Substitutions in a nanobody against a Heyndrickxia SCP2 domain-containing protein

The target was an SCP2 domain-containing protein from Heyndrickxia: MDSFFERLIQELDNRKHLNALFPNRPIMIKFVCDKEEWGLYISKNSCSIMKKDIGESNLEIHASKPILCHLLNGHIRLSQLVKNNELTLYGSYRLSLLLESILWLSKDYQIA

The starting nanobody, numbered sequentially along its chain, was: QVQLVESGGGLVQAGGSLRLSCAASGSTFGLHVMGWYRQAPGKQRELVAAISGLGYTNYADSVKGRFTISRGNAKNTVYLQMNSLSVEDTAVYYCAATDKIISPRRLREEDFDYWGQGTQVTVSS

Modelled complex:
Amino acid sequence: MDSFFERLIQELDNRKHLNALFPNRPIMIKFVCDKEEWGLYISKNSCSIMKKDIGESNLEIHASKPILCHLLNGHIRLSQLVKNNELTLYGSYRLSLLLESILWLSKDYQIA
Amino acid sequence: QVQLVESGGGLVQAGGSLRLSCAASGSTFGLHVMGWYRQAPGKQRELVAAISGLGYTNYADSVKGRFTISRGNAKNTVYLQMNSLSVEDTAVYYCAATDKIISPRRLREEDFDYWGQGTQVTVSS
Repeated sequence: MDSFFERLIQELDNRKHLNALFPNRPIMIKFVCDKEEWGLYISKNSCSIMKKDIGESNLEIHASKPILCHLLNGHIRLSQLVKNNELTLYGSYRLSLLLESILWLSKDYQIA
Repeated sequence: QVQLVESGGGLVQAGGSLRLSCAASGSTFGLHVMGWYRQAPGKQRELVAAISGLGYTNYADSVKGRFTISRGNAKNTVYLQMNSLSVEDTAVYYCAATDKIISPRRLREEDFDYWGQGTQVTVSS
């Protein structure tokens, strides 16, 4: 899982125009799989993954490891996974739409 | 609890090379970004190079093309190959590490949780 999160962080760093989507107020999104947790911290100037001391989150996402990998790779939209009951959200639905946009726009995609 | 131990420092002639090593011990599982800082007398500590878990790197402009950071097979060791050394490279070199997943290009000194005691590099003309 760490490598999937690092790839996302690096893509967000490479695509600085996506900073326009980042919220003015810092947010924490928690990803939960089995007994493991990752906190995605997003602010206008910072984007990182925390594995310790995540604290309170504005959005919490529960799914299996394969489903999280598909989400983080941009293979499938977050809204589609929720519709299919493959992923559970707790918290702000507005932030879930923001996360979907960030993940979809950060994937490495070329149209020939 | 992580301990970082630097080695490979010493005296070298200008134009020469040194290889620094940093070994992490203790609870090293989950260390993600490792890097090197340096501090010359009377100057602020500055980033030299950093490397992530997947091998993404960042270098200070002053060392680009001369220094190379790399990671050992066990992932708990980092190296700094320093070529074409000059007197301006004289400093105490510190190893640093964090378990945060963050781009090496966005690192701040305060993002690092663990620091070594430092190793002296002295370049003579």

All structures were modelled, and each gain or loss of binding was computed rather than measured.

The first variant combined L54F in CDR2 with R105S in CDR3, and predicted affinity fell. Phenylalanine kept leucine's packing against target S3 and E6 and its backbone hydrogen bond to E6. Arginine had formed a salt bridge with target D13 and a hydrogen bond to target N14, whereas serine offered only a hydrogen bond to D13. Although binder R106 gained a hydrogen bond to target N19, the lost charge pair probably mattered more. The starting design remained the incumbent, the best so far and the parent of the next variant.

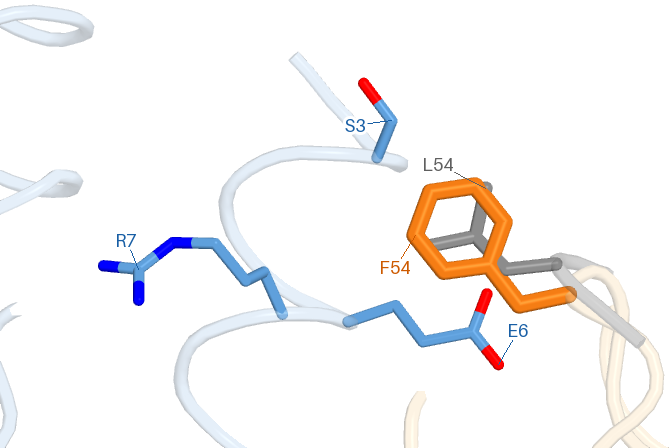
L54F beside target S3, E6 and R7, with the old side chain gray, the new one orange and target residues blue. Here and below, any dashes link polar atoms that lie close in one sampled model; the text follows the consensus of the predictions, so the two can differ.

With Y56R and R106N, predicted affinity fell steeply. Binder Y56 had rested against target Q10, and binder R106 had both packed and formed a salt bridge with target D13. The variant could not be placed reliably on the target, so its new contacts were unknown and neither substitution could be singled out.

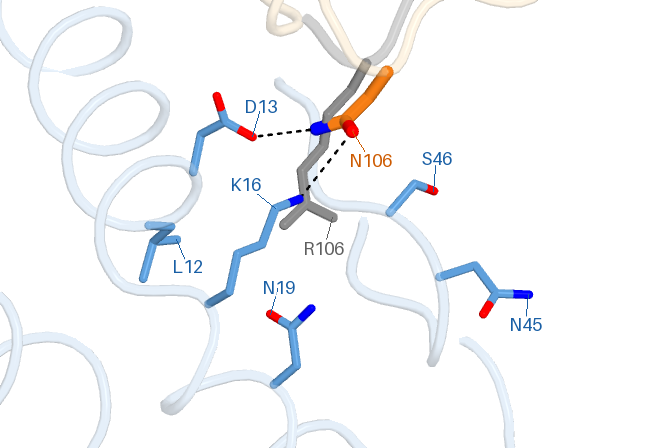
R106N near target D13, K16, N19 and S46.

Pairing R105T with R106Y also caused a large fall in predicted affinity. No dependable model of the complex emerged. Both arginines had paired with the carboxylate of target D13, and replacing them with neutral residues plausibly left that acid without a countercharge.

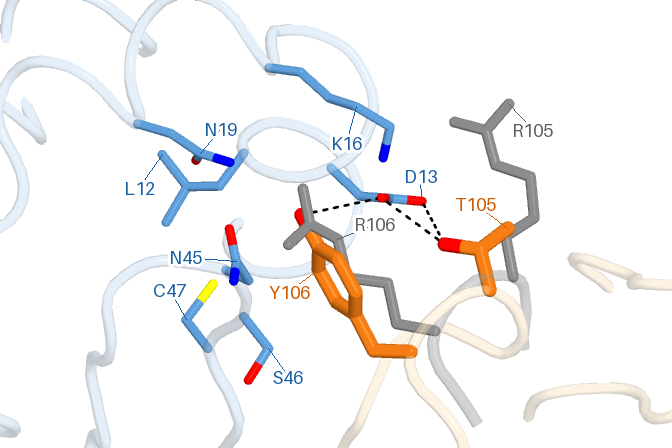
R105T and R106Y near target D13, K16, N19 and S46.

The next variant carried G30I in CDR1 and D113A in CDR3, and predicted affinity rose. Glycine had made no lasting contact and isoleucine only grazed target D2. Binder position 113 had no persistent partner on the target before or after, while binder H32 lost its hydrogen bond and packing with target E6. These contacts did not explain the gain. Both substitutions passed into the new incumbent.

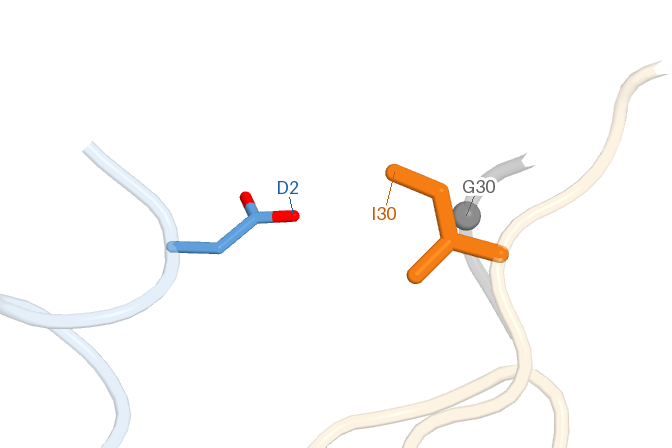
G30I beside target D2.

When L54F was combined with I101L, predicted affinity dropped sharply, and the binding geometry became uncertain. In the incumbent, L54 lay against target S3 and E6. Binder I101 touched target D2, E6, I9 and I49, bridging a helix and a strand, and its backbone hydrogen-bonded to that of I49. Leucine branches farther from the backbone than isoleucine and may have fitted this site poorly, though L54F could have contributed.

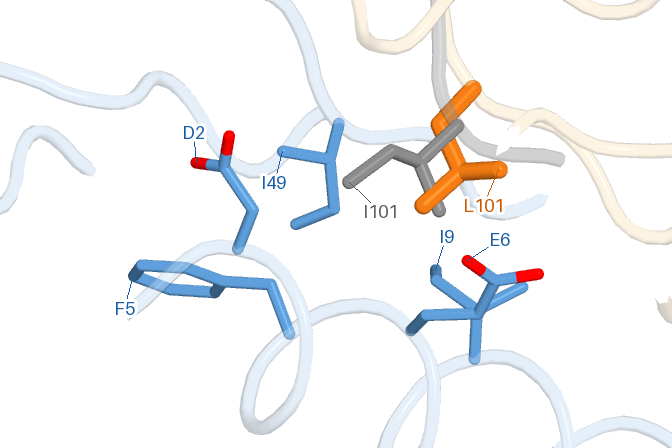
I101L among target D2, F5, E6, I9 and I49.

S52R and S103W together lowered predicted affinity greatly. Binder S52 had hydrogen-bonded to target E6, and binder S103 had sat against target D13 and hydrogen-bonded to it. The variant had no trustworthy pose. A serine hydroxyl can reach a carboxylate where space is tight, so the much larger replacements may simply not have fitted.

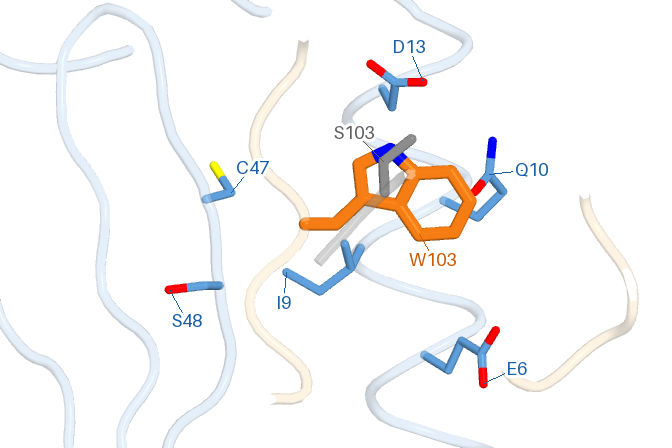
S103W, superimposed on the incumbent's pose, near target I9, Q10, D13 and S48.

A variant bearing L31I and K100I raised predicted affinity. Neither residue at binder position 31 held a stable contact with the target. Lysine at 100 had only brushed target S48 and I49, whereas isoleucine packed against target M50. This hydrophobic contact on the target's strand was the likelier source of the gain, although it was not tested alone. The incumbent took on both substitutions.

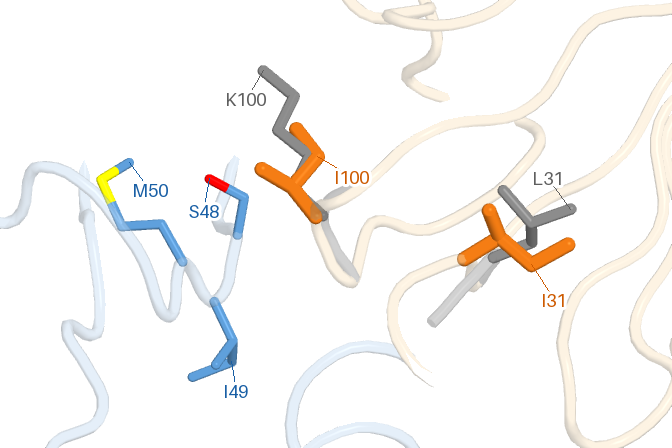
K100I and L31I, with target S48, I49 and M50.

Introducing I30W and I101S brought a steep fall in predicted affinity. Tryptophan lay against target K51 and K52, where isoleucine had scarcely reached K52. Serine at 101 retained the backbone hydrogen bond and packing with target I49 but lost target D2, E6 and I9, and binder H32 lost its packing on target D2. This suggested that backbone pairing was insufficient without a side chain that reached the helix.

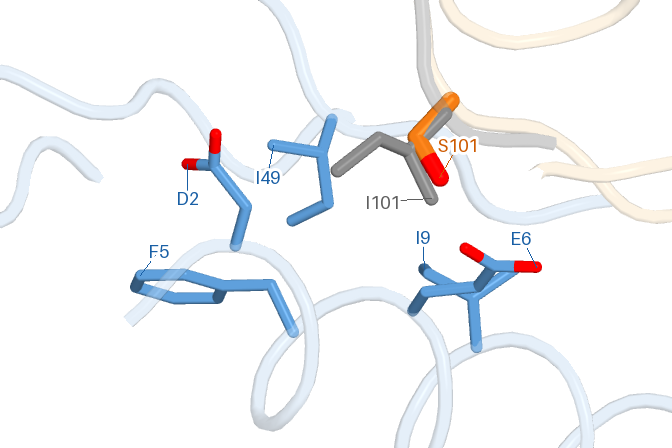
I101S among target D2, F5, E6, I9 and I49.

For I100L with S103N, predicted affinity was far below the incumbent's. Leucine still packed against target M50. Asparagine kept serine's hydrogen bond to target D13, added one to target Q10 and shifted its packing to Q10. Meanwhile, binder R105 lost its salt bridge to target D13 and its hydrogen bond to target N14. The larger residue at 103 may have gained contacts at its neighbor's expense.

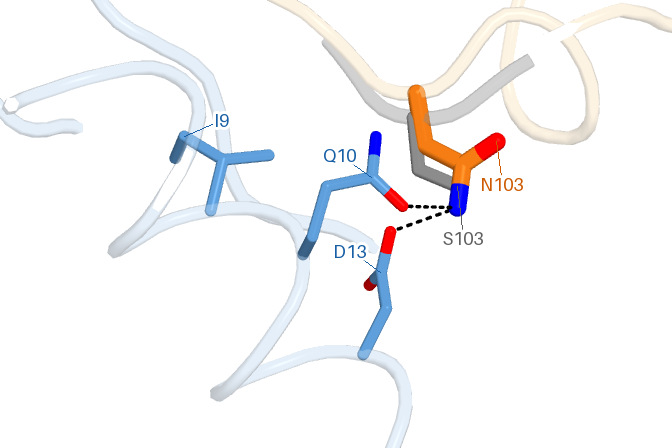
S103N beside target I9, Q10 and D13.

I30Q and P104L came next, and predicted affinity fell markedly. Glutamine turned a marginal contact with target K52 into a hydrogen bond, while leucine, like proline, only skimmed target Q10. Binder G53 gained a backbone hydrogen bond to target E6, and packing on target D13 passed from binder R106 to R105. The contacts gave no clear cause, though proline's rigidity may have helped shape CDR3.

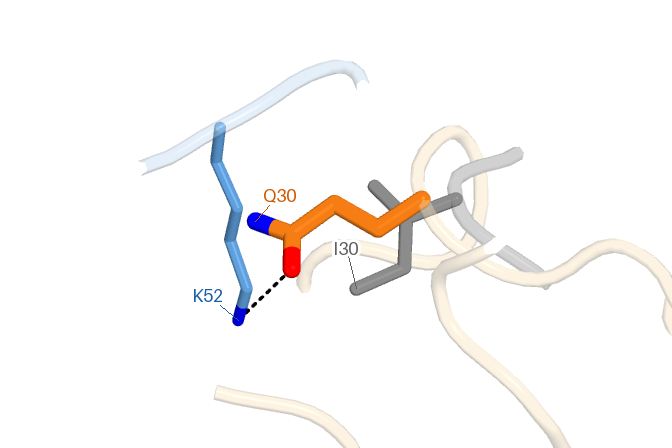
I30Q beside target K52.

The combination of L54R and R105Y sent predicted affinity far down and yielded no reliable complex. Leucine had packed against target E6, and arginine at 105 had engaged target D13 and N14. Tyrosine cannot replace that salt bridge, a loss shared with the earlier substitutions of R105, but the effect of L54R could not be separated out.

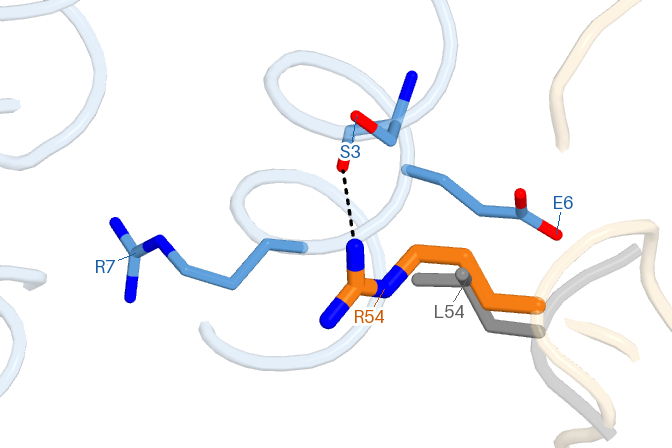
L54R beside target S3, E6 and R7.

I30Q was tried again, now with R105H, and predicted affinity fell. Glutamine again hydrogen-bonded to target K52, as did the binder's G53 backbone to target E6. Histidine, shorter than arginine and mostly uncharged, made only glancing contact with target Q10 and D13. The new hydrogen bonds apparently did not repay the loss of arginine's links to target D13 and N14.

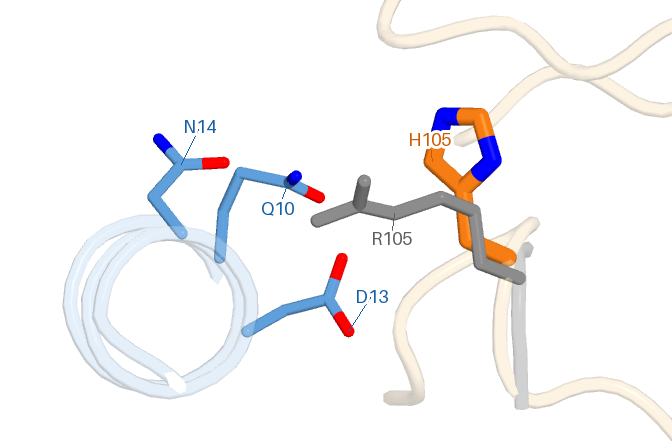
R105H near target Q10, D13 and N14.

With H32N and R106N, predicted affinity rose, and both substitutions joined the incumbent. Binder position 32 exchanged packing on target D2 for a hydrogen bond to target E6. Position 106 gave up its salt bridge to target D13 and its packing on target D13 and S46, and hydrogen-bonded to D13 instead. The backbones of binder F29 and I30 also gained hydrogen bonds to target K51, suggesting a better seated CDR1. Neither substitution was isolated, but a charge at 106 was evidently dispensable here, with R105 still present. That cast suspicion on Y56R in the second variant.

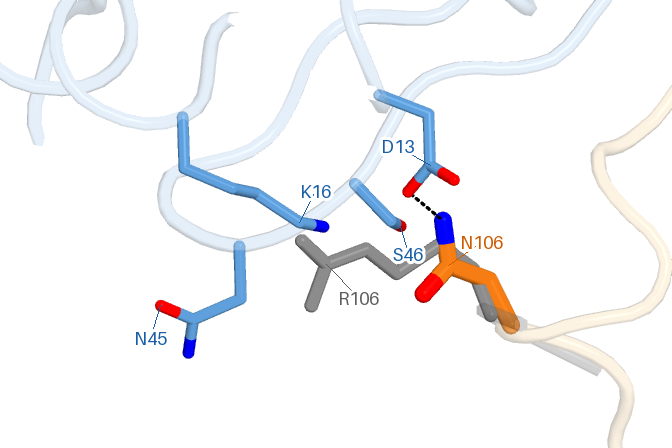
R106N near target D13, K16, N45 and S46.

L54N, together with the reversion I100K, produced a large drop in predicted affinity. Asparagine preserved leucine's contacts with target E6 and added packing on target S3 and a hydrogen bond to its backbone. Lysine lost the packing on target M50 and hardly reached target I49. Binder I101 picked up target F5, while binder F29 lost its bond to target K51. The result was consistent with the M50 contact being valuable.

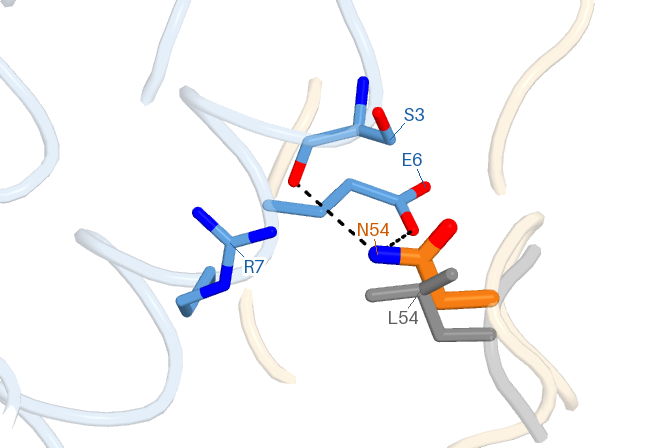
L54N beside target S3, E6 and R7.

After F29V and Y56E were introduced, predicted affinity fell a long way. The backbone hydrogen bonds from binder positions 29 and 30 to target K51 disappeared. Glutamate still packed against target Q10, as tyrosine had, but brought a negative charge close to target D13. Binder S52 and L54 lost their hydrogen bonds to target E6, although L54 gained packing on target Q10 and binder I101 on target F5 and I9. Charge repulsion and a loosened CDR1 were both plausible causes.

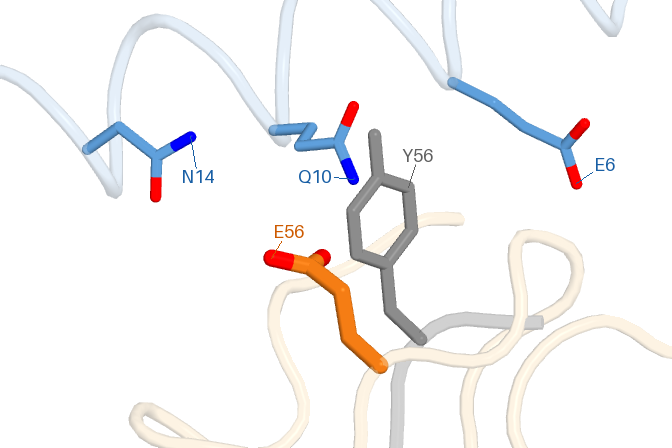
Y56E near target E6, Q10 and N14.

The variant with G53K and I100Q had much lower predicted affinity, and its position on the target was unresolved. Glycine had been just within reach of target E6, between binder residues that hydrogen-bonded to it, so lysine may have crowded the loop despite its complementary charge. Glutamine also put a polar amide where isoleucine had met target M50.

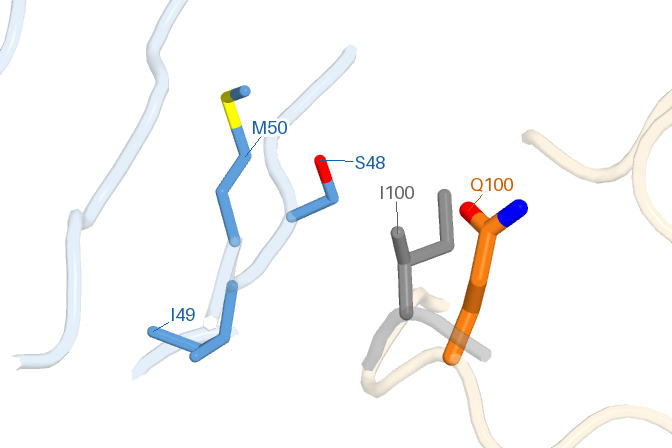
I100Q beside target S48, I49 and M50.

F29Y and I100V, both chemically conservative, lowered predicted affinity sharply. Valine still lay against target M50, but tyrosine only grazed target K51 and K52, and binder positions 29 and 30 lost their backbone hydrogen bonds to K51. Disturbance of CDR1 was the more visible explanation, though the smaller valine may also have covered M50 less fully.

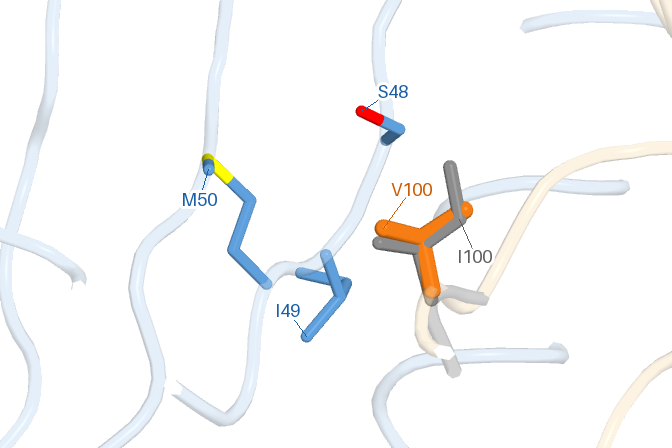
I100V beside target S48, I49 and M50.

When I30D was paired with I101K, predicted affinity fell heavily. Aspartate formed a salt bridge with target K52, and lysine formed one with target D2 while keeping isoleucine's contacts with target D2, E6 and I49. However, binder position 30 lost its packing on target K51, and both it and F29 lost their backbone hydrogen bonds there. The new charge pairs probably could not offset those losses and the cost of drawing charged groups out of water.

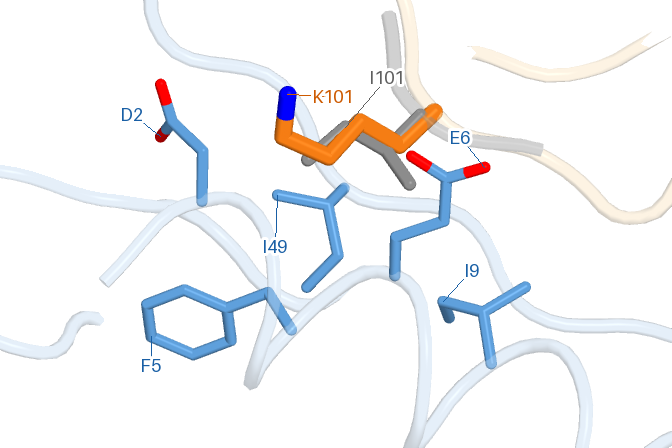
I101K among target D2, F5, E6, I9 and I49.

The best design overall carried G30I, L31I, H32N, K100I, R106N and D113A. Its predicted affinity was far above that of the starting nanobody, and its interface was modelled with confidence.

Its sequence was: QVQLVESGGGLVQAGGSLRLSCAASGSTFIINVMGWYRQAPGKQRELVAAISGLGYTNYADSVKGRFTISRGNAKNTVYLQMNSLSVEDTAVYYCAATDIIISPRNLREEDFAYWGQGTQVTVSS

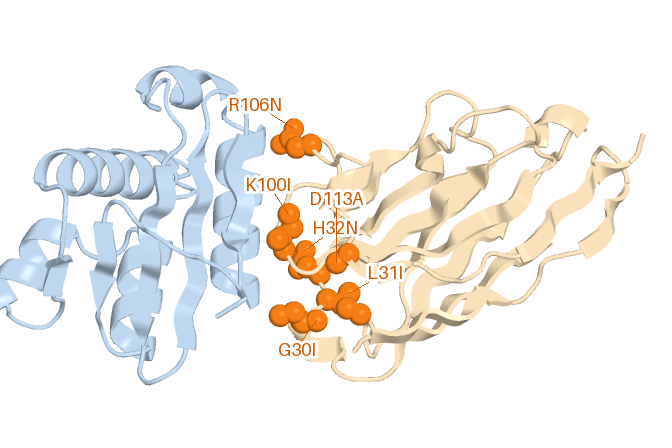
The final complex, with the target pale blue, the binder pale orange and side chains that differ from the start as orange spheres.

Along the target's strand, the predictions favored a hydrophobic stretch of CDR3. Binder I100 met target M50, I102 met target S48, and I101 paired its backbone with target I49 while reaching across to the helix. Beside them, binder D99 formed a salt bridge with target K52, and binder F29 and I30 held target K51 through their backbones.

Against the acidic helix, the predictions favored compact hydrogen-bond donors and a well-placed positive charge: binder N32, S52 and the L54 backbone for target E6, and binder S103, R105 and N106 for target D13, with the aromatic Y56 against target Q10. Because substitutions came in pairs, the cautions are inferences. The predictions argued against replacing binder R105, enlarging S52, G53 or S103, putting a charge at 56, or making 100 or 101 polar. They also gave no reason to accept a new hydrogen bond or salt bridge at the price of these established contacts.